# Designing a nanobody against Paenibacillus thioredoxin

The target, thioredoxin from Paenibacillus: MAIQAIEEEEWLQLSRIGHGWDAVLFTTPLCGTCKVAERMLEVADAAGVTATLYRINLNFAPMLREQWRIESVPCLALVHRGKLVRKEYAMRSVDHVFRLLRELP

The starting nanobody, numbered sequentially along its chain: QVQLQESGGGLVQAGGSLRLSCAASGSSSTLLLADWDRQAPGKQRELVATIDDLGSTDYADSVKGRFTISRDNAKNTVYLQMNSLKPEDTAVYYCNAILEDGDGFLHEYWGQGTQVTVSS

Folding the sequences together gives this model.
């Protein structure tokens, strides 16, 4: 499934109990490195990952920004059962992103 | 080798209390996420409580106000305090945890389960 653009309010209302992993990419509109990160995630998704992939505009996500302590963009948040497990700011390469997502338990 | 060891289950009268413990051994890594699930005979396993490494918690509606999950990072142990127990709480309770190993990969572990029986 392609990366889903979603707003913070909708994210907060989704049930996560009993499901696997979500990966949430935080971006802003004026962020060139965010476009690169989104492309890497799309390529990794096409290569086969099981996590559900979302993108959230951090400018309109003040609750998640504070709760998850998101300090910069791009940020890839790995979420399990609705709880943040890991934040990744350094995407480095498609191979790194794919490995990060492929090896989720 | 990481293992999760549950303790604290048993038989208790309705209205009573129990405290479950889940100790992670074989790793110095902090628990990134820890859960308690339960399964009653003939029913699907359900999430009861969860706690992340920042201490943020969530609970199933059926246990809110009665159960409290907490953690002691120095002991790598997660607790479930169960108060005002009801016969409907009778189940096998399972600890689940996610840890990061030394090369940065995430691993999920389950305990063997501990029986909680609440009598009328």
């Amino acid at each position: 499934m392609a990366i889903q653009a979603i707003e913070e309010e909708e994210w907060l209302q989704l049930s996560r109990i009993g499901h696997g992993w979500d990966a949430v990419l935080f971006t802003t509109p004026l962020c060139g490195t965010c476009k690169v990160a989104e492309r890497m995630l799309e390529v990794a998704d096409a290569a086969g990952v099981t996590a559900t992939l979302y993108r959230i505009n951090l400018n309109f996500a003040p609750m998640l920004r504070e709760q998850w302590r998101i300090e910069s963009v791009p940020c890839l948040a790995l979420v399990h059962r609705g709880k943040l497990v890991r934040k990744e700011y350094a995407m480095r390469s498609v191979d790194h992103v794919f490995r990060l997502l492929r090896e989720l338990p | 080798q990481v293992q999760l060891q549950e303790s604290g289950g048993g038989l208790v009268q309705a209205g009573g209390s129990l405290r479950l413990s889940c100790a992670a051994s074989g790793s110095s890594s902090t628990l990134l996420l820890a859960d308690w699930d339960r399964q009653a005979p003939g029913k699907q396993r359900e999430l009861v409580a969860t706690i992340d490494d920042l201490g943020s918690t969530d609970y199933a509606d059926s246990v809110k106000g009665r159960f409290t999950i907490s953690r002691d990072n120095a002991k790598n142990t997660v607790y479930l305090q169960m108060n005002s127990l009801k016969p409907e709480d009778t189940a096998v309770y399972y600890c689940n945890a996610i840890l990061e190993d030394g090369d940065g990969f995430l691993h999920e572990y389950w305990g063997q389960g501990t029986q909680v029986t609440v009598s009328s």

All structures and binding effects described here are predicted by computation, and none has been measured.

## CDR3 and CDR1

Problem 1. Binder D103, in CDR3, makes no lasting contact with the target. What does the swap D103S do?

Solution. The modelled interaction is essentially unchanged, so the starting design remains the parent sequence, on which the next round builds. Serine also stays clear of the target, which probably explains the indifference, although a few contacts shift elsewhere.

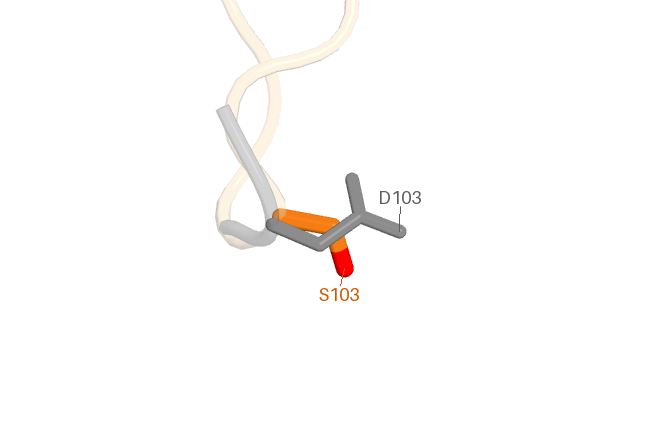
D103S, with no target residue near enough to draw; close-ups show old side chains in gray, new ones in orange and target residues in blue. Each close-up shows one of several predicted models, with close polar atoms joined by dashes; some don't hold up in repeat predictions, and the text doesn't count them.

Problem 2. In CDR3, E100 forms a salt bridge with target R86, and L106 rests against target W21, V85 and P105. How does E100K/L106R fare?

Solution. The modelled interaction gets much weaker, and the pair is dropped. No reliable binding arrangement emerges. Lysine plausibly repels target R86, while arginine brings charge into a hydrophobic patch.

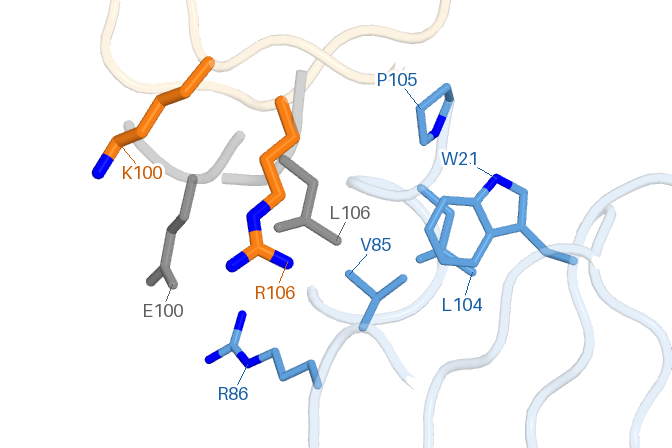
E100K/L106R with target W21, V85, R86, L104 and P105.

Problem 3. L33 in CDR1 lies against target H80, K83 and V85. What follows from L33I?

Solution. Predicted binding holds level, and leucine stays. Isoleucine loses target H80 but keeps K83 and V85, suggesting that a similarly sized hydrophobic side chain does much the same job.

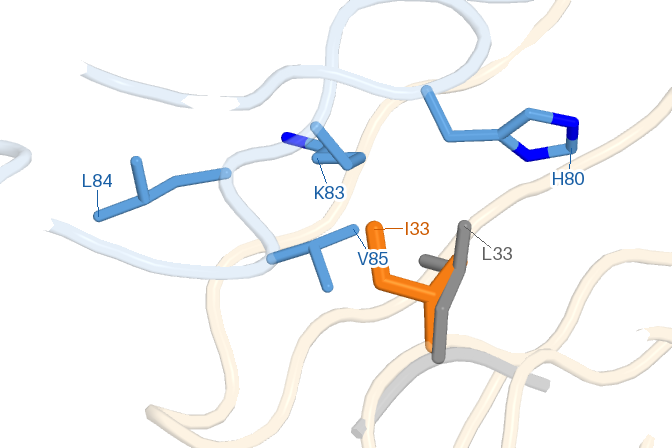
L33I with target H80, K83, L84 and V85.

## CDR2 and its neighbouring loops

Problem 4. In CDR2, S56 hydrogen-bonds to target K83, which binder D58 only grazes. What is the effect of S56W/D58E?

Solution. The modelled interaction weakens, so neither swap is kept. The variant cannot be placed with confidence. Tryptophan may be too bulky for serine's place, but this round does not separate the two swaps.

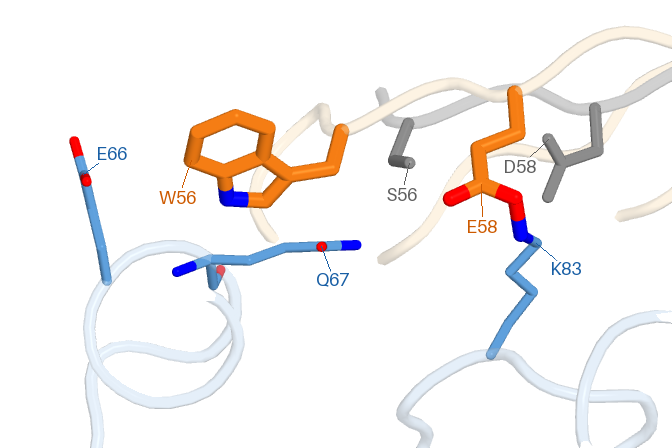
S56W/D58E with target E66, Q67 and K83.

Problem 5. Binder S56 has its hydrogen bond to target K83, and F105 in CDR3 leans on R99 and E103 in a target helix. What happens with S56N/F105L?

Solution. The modelled interaction gets stronger, and both swaps enter the parent sequence. N56 hydrogen-bonds to the backbone of target Q67, binder L54 gains contact with target W68, and L105 just brushes target E103. The new CDR2 contacts are a likely cause, though neither swap is tested alone.

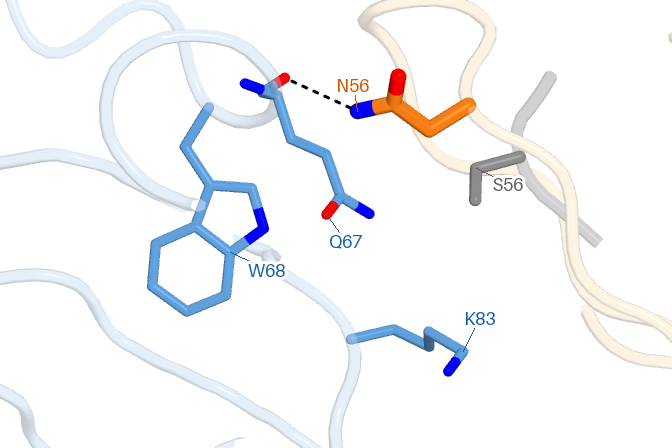
S56N with target Q67, W68 and K83.

Problem 6. L32 in CDR1 touches target V85, and T50 in CDR2 touches target K83. Where does L32W/T50W lead?

Solution. It leads to a far weaker modelled interaction and is discarded. There is no dependable structure to inspect, but two large rings may crowd the target strand that the smaller residues fit against.

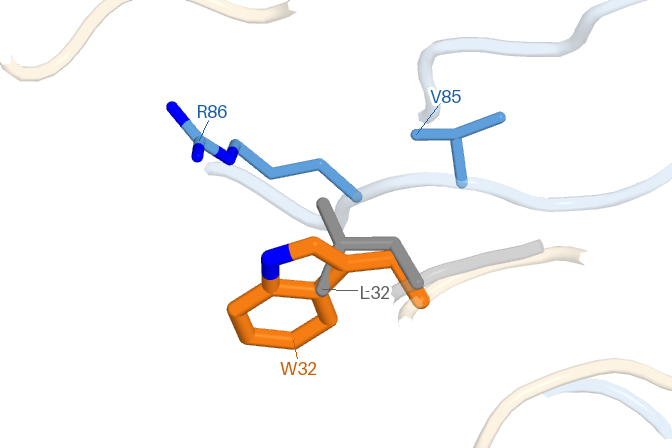
L32W with target V85 and R86.

Problem 7. L54 in CDR2 contacts target W68 and R69, with a backbone hydrogen bond to R69, while binder N56 bonds to the backbone of target Q67. What does L54V/N56R do?

Solution. The modelled interaction gets weaker, and the parent sequence stands. R56 preserves the bond to target Q67, but V54 has no stable contact, so valine's shorter reach is the likelier cause.

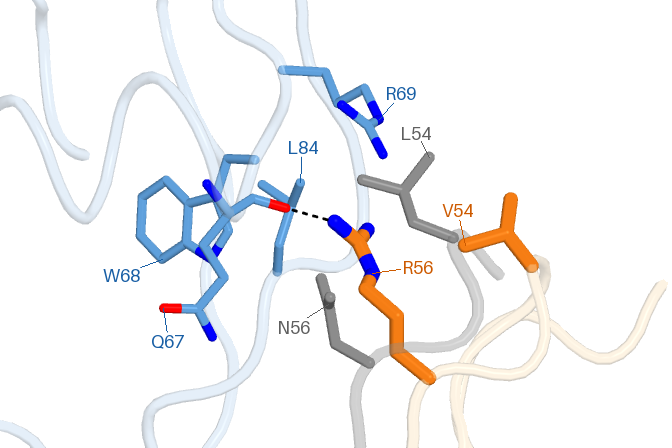
L54V/N56R with target Q67, W68, R69 and L84.

Problem 8. In CDR3, I98 nestles against target W21, H80 and V85, and the backbone of G104 hydrogen-bonds to target R86. How does I98H/G104D compare?

Solution. Predicted binding falls sharply, and the pair is set aside without a trustworthy placement. Polar histidine may suit the hydrophobic patch poorly, and aspartate may restrict a backbone shape that glycine allows.

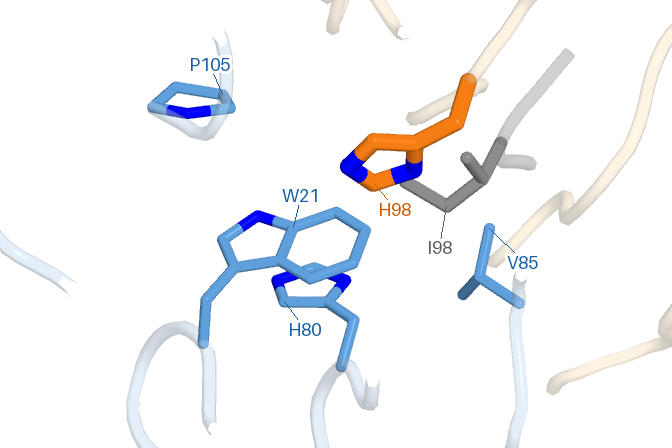
I98H with target W21, H80, V85 and P105.

## Position 54 and the CDR1 leucines

Problem 9. Binder L54 still sits against target W68 and R69. What does L54V do by itself?

Solution. The modelled interaction is weaker, so leucine remains. Valine again makes no lasting contact. With the swap isolated, it appears that this parent sequence needs leucine's length to reach the target.

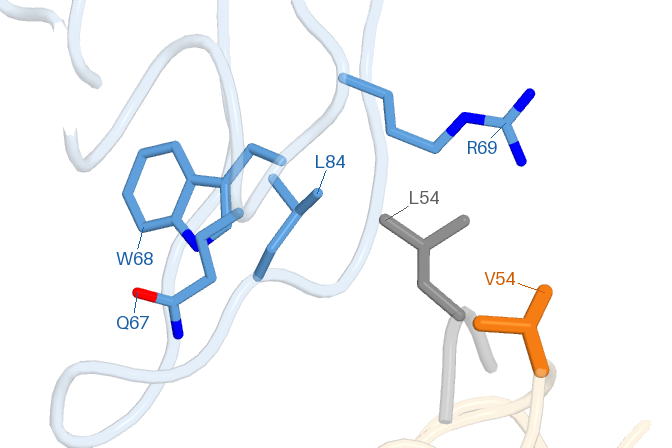
L54V with target Q67, W68, R69 and L84.

Problem 10. Binder L54 meets target W68 and R69, and binder I98 meets target W21, H80 and V85. What comes of L54E/I98V?

Solution. A weaker modelled interaction results, and neither swap carries forward. E54 forms a salt bridge with target R69 but leaves W68, V98 loses target V85, and binder N56 loses its bond to target Q67. The salt bridge and some packing gained elsewhere apparently cannot repay the losses.

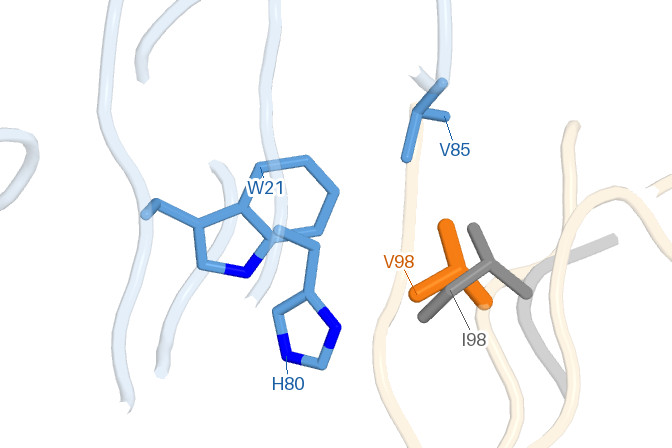
I98V with target W21, H80 and V85.

Problem 11. Binder L32 lies on target V85, and binder L54 on target W68 and R69. How does L32Q/L54V turn out?

Solution. The modelled interaction becomes much weaker, leaving the parent sequence in place. Q32 still touches target V85, while V54 only skims target Q67 and R69. The drop exceeds that of L54V alone, suggesting that polar glutamine is a poor partner for target V85.

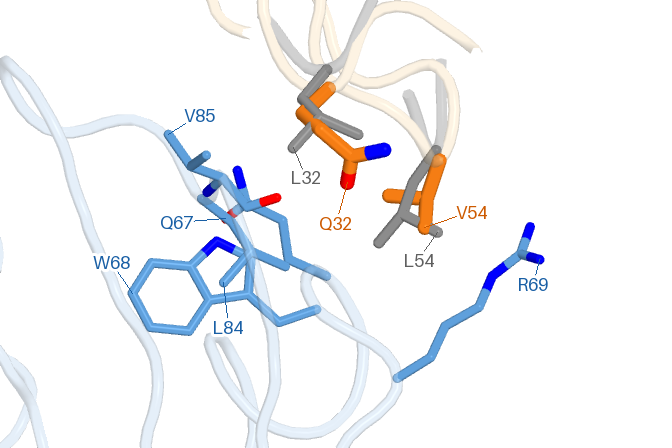
L32Q/L54V with target Q67, W68, R69, L84 and V85.

Problem 12. Binder L33 contacts target K83 and V85, and binder L54 contacts target W68 and R69. What about the aromatic pair L33F/L54Y?

Solution. This pair greatly weakens the modelled interaction and is dropped. F33 adds target H80, and Y54 trades target W68 for L84 and K87, hydrogen-bonding to the latter. Binder D58 loses the salt bridge it now has with target K83 in the parent sequence. That may contribute, but the contacts do not fully explain so large a fall.

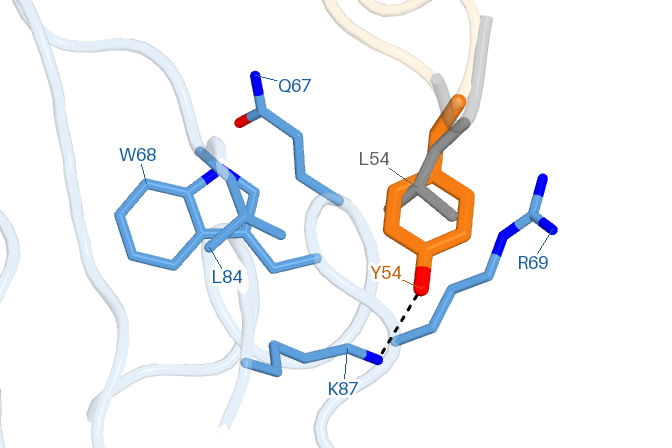
L54Y with target Q67, W68, R69, L84 and K87.

Problem 13. Binder L32 touches target V85, while H107 in CDR3 scarcely reaches target P105. What does L32Y/H107N change?

Solution. Predicted binding is far weaker, with no convincing arrangement, and the swaps are left behind. Position 32 may prefer an aliphatic side chain, although each replacement tried there comes with a second swap.

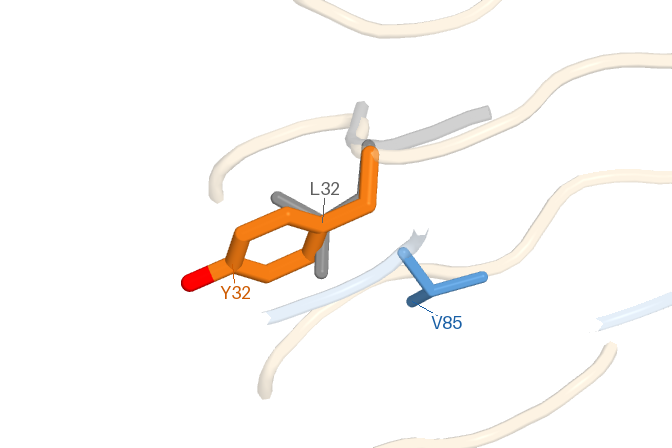
L32Y with target V85.

## Along the CDR2 loop

Problem 14. D53 in CDR2 has no stable partner on the target. What is the effect of D53V?

Solution. The modelled interaction strengthens, and V53 joins the parent sequence. Valine settles against target L84 and V85, and binder L54 also reaches L84, though binder D37 loses its salt bridge to target R81. Replacing an unpaired charge with a nonpolar group probably lets the loop close onto this hydrophobic stretch of strand.

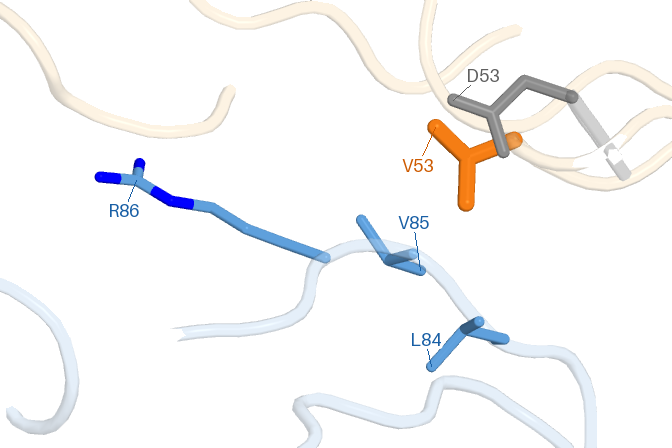
D53V with target L84, V85 and R86.

Problem 15. Binder L54 now touches target W68, R69 and L84, and binder D58 forms a salt bridge with target K83. How does L54V/D58E fare?

Solution. The modelled interaction gets stronger, and both swaps are kept. V54 touches only target L84, and E58 retains the salt bridge, so the contacts offer no clear explanation. Valine was unfavorable here in round 9. Perhaps neighbouring V53 now makes leucine's reach unnecessary, or glutamate meets target K83 at a better angle.

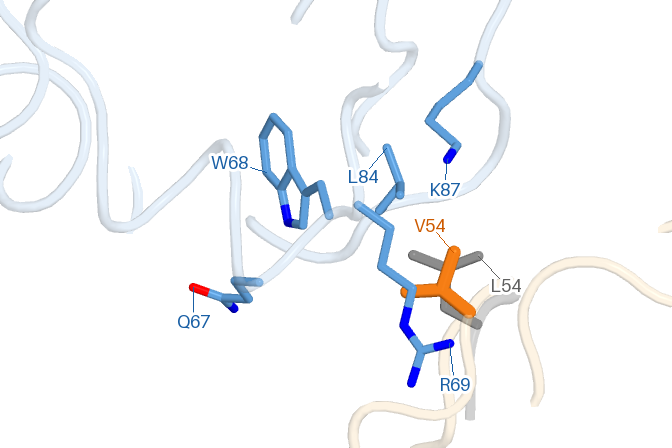
L54V with target Q67, W68, R69, L84 and K87.

## Contacts across the three loops

Problem 16. Binder N56 hydrogen-bonds to the backbone of target Q67, and E108 in CDR3 rests on target P105. What follows from N56P/E108W?

Solution. The modelled interaction weakens greatly, and the parent sequence is retained. The variant's position on the target is uncertain. Proline cannot donate asparagine's hydrogen bond and may distort CDR2, while tryptophan may crowd the end of the target chain.

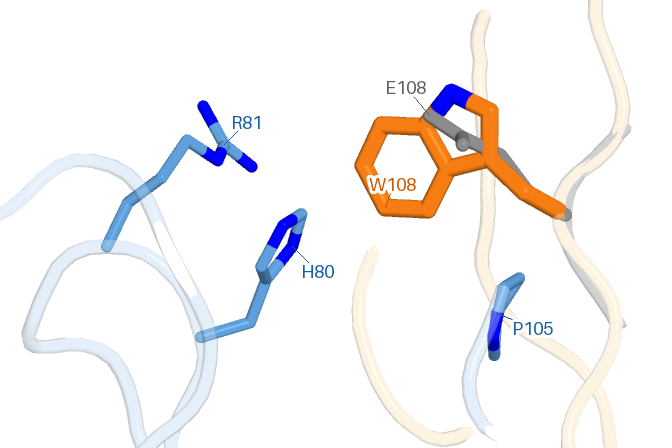
E108W, laid onto the earlier design's pose, with target H80, R81 and P105.

Problem 17. Binder L33 sits against target K83 and V85. What does L33E do?

Solution. It makes the modelled interaction weaker, so leucine stays. Glutamate touches only target V85 and forms no salt bridge with K83, while binder D35 loses its bridge to target R81. The site seems to favor nonpolar packing despite the nearby lysine.

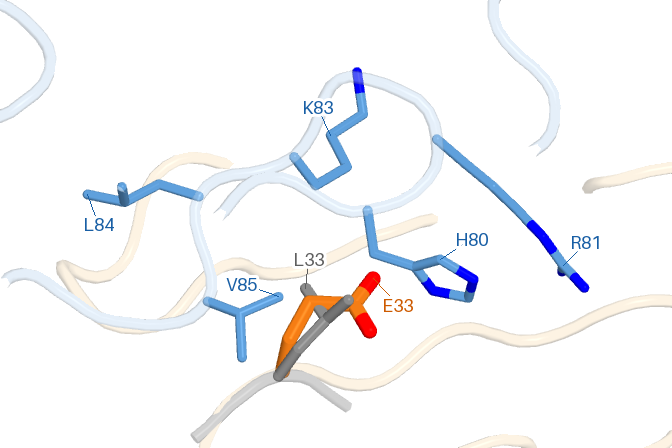
L33E with target H80, R81, K83, L84 and V85.

Problem 18. Binder E100 pairs with target R86, and binder D103 has no lasting contact. How does E100L/D103S compare?

Solution. The modelled interaction is much weaker, and neither swap is kept. L100 hardly reaches target R86, and S103 remains free. Since D103S alone was neutral in round 1, the lost salt bridge is the probable cause.

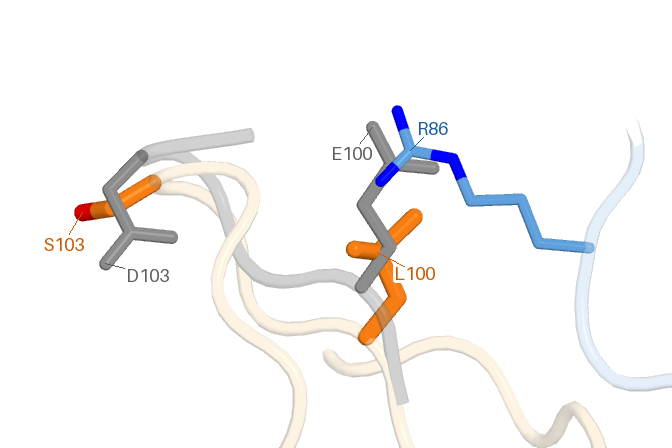
E100L/D103S with target R86.

## The whole interface

The best design carries D53V/L54V/S56N/D58E/F105L. Its modelled interaction is far stronger than that of the starting nanobody, and its interface is predicted with confidence.

Its sequence: QVQLQESGGGLVQAGGSLRLSCAASGSSSTLLLADWDRQAPGKQRELVATIDVVGNTEYADSVKGRFTISRDNAKNTVYLQMNSLKPEDTAVYYCNAILEDGDGLLHEYWGQGTQVTVSS

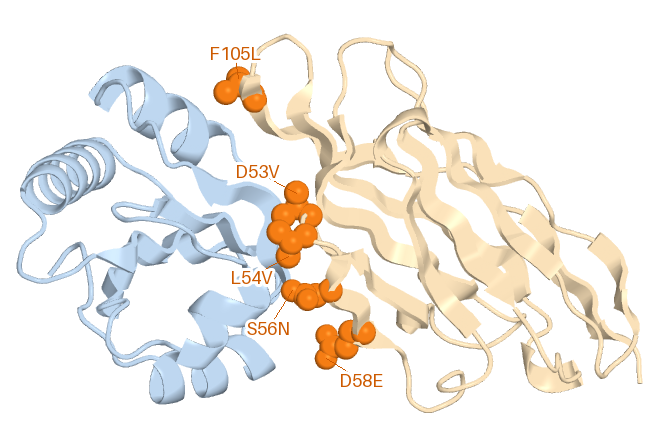
The final complex, with the target pale blue, the binder pale orange and side chains that differ from the start as orange spheres.

The predictions favor a binder that covers the target strand around L84 and V85, and nearby W21, with aliphatic side chains. Binder L32, L33, V53, I98 and L106 supply that surface, and isoleucine serves about as well at 33. Position 54 depends on its setting: leucine is favored over valine beside D53, while valine is part of the best design alongside V53 and E58.

Around this core, the predictions favor acidic residues facing the target's basic ones: binder E100 with target R86, binder E58 with target K83, and binder D35 with target R81. Binder N56 adds a hydrogen bond to the backbone of target Q67, and the backbone of binder G104 adds one to target R86. Position 103 tolerates serine.

The predictions argue against removing the acid at binder position 100 or putting one at 33. With less certainty, since these swaps come in pairs, they also disfavor polar or charged residues at 32, 54, 98 and 106, proline at 56, and large aromatic rings at 32, 33, 50, 54, 56 and 108.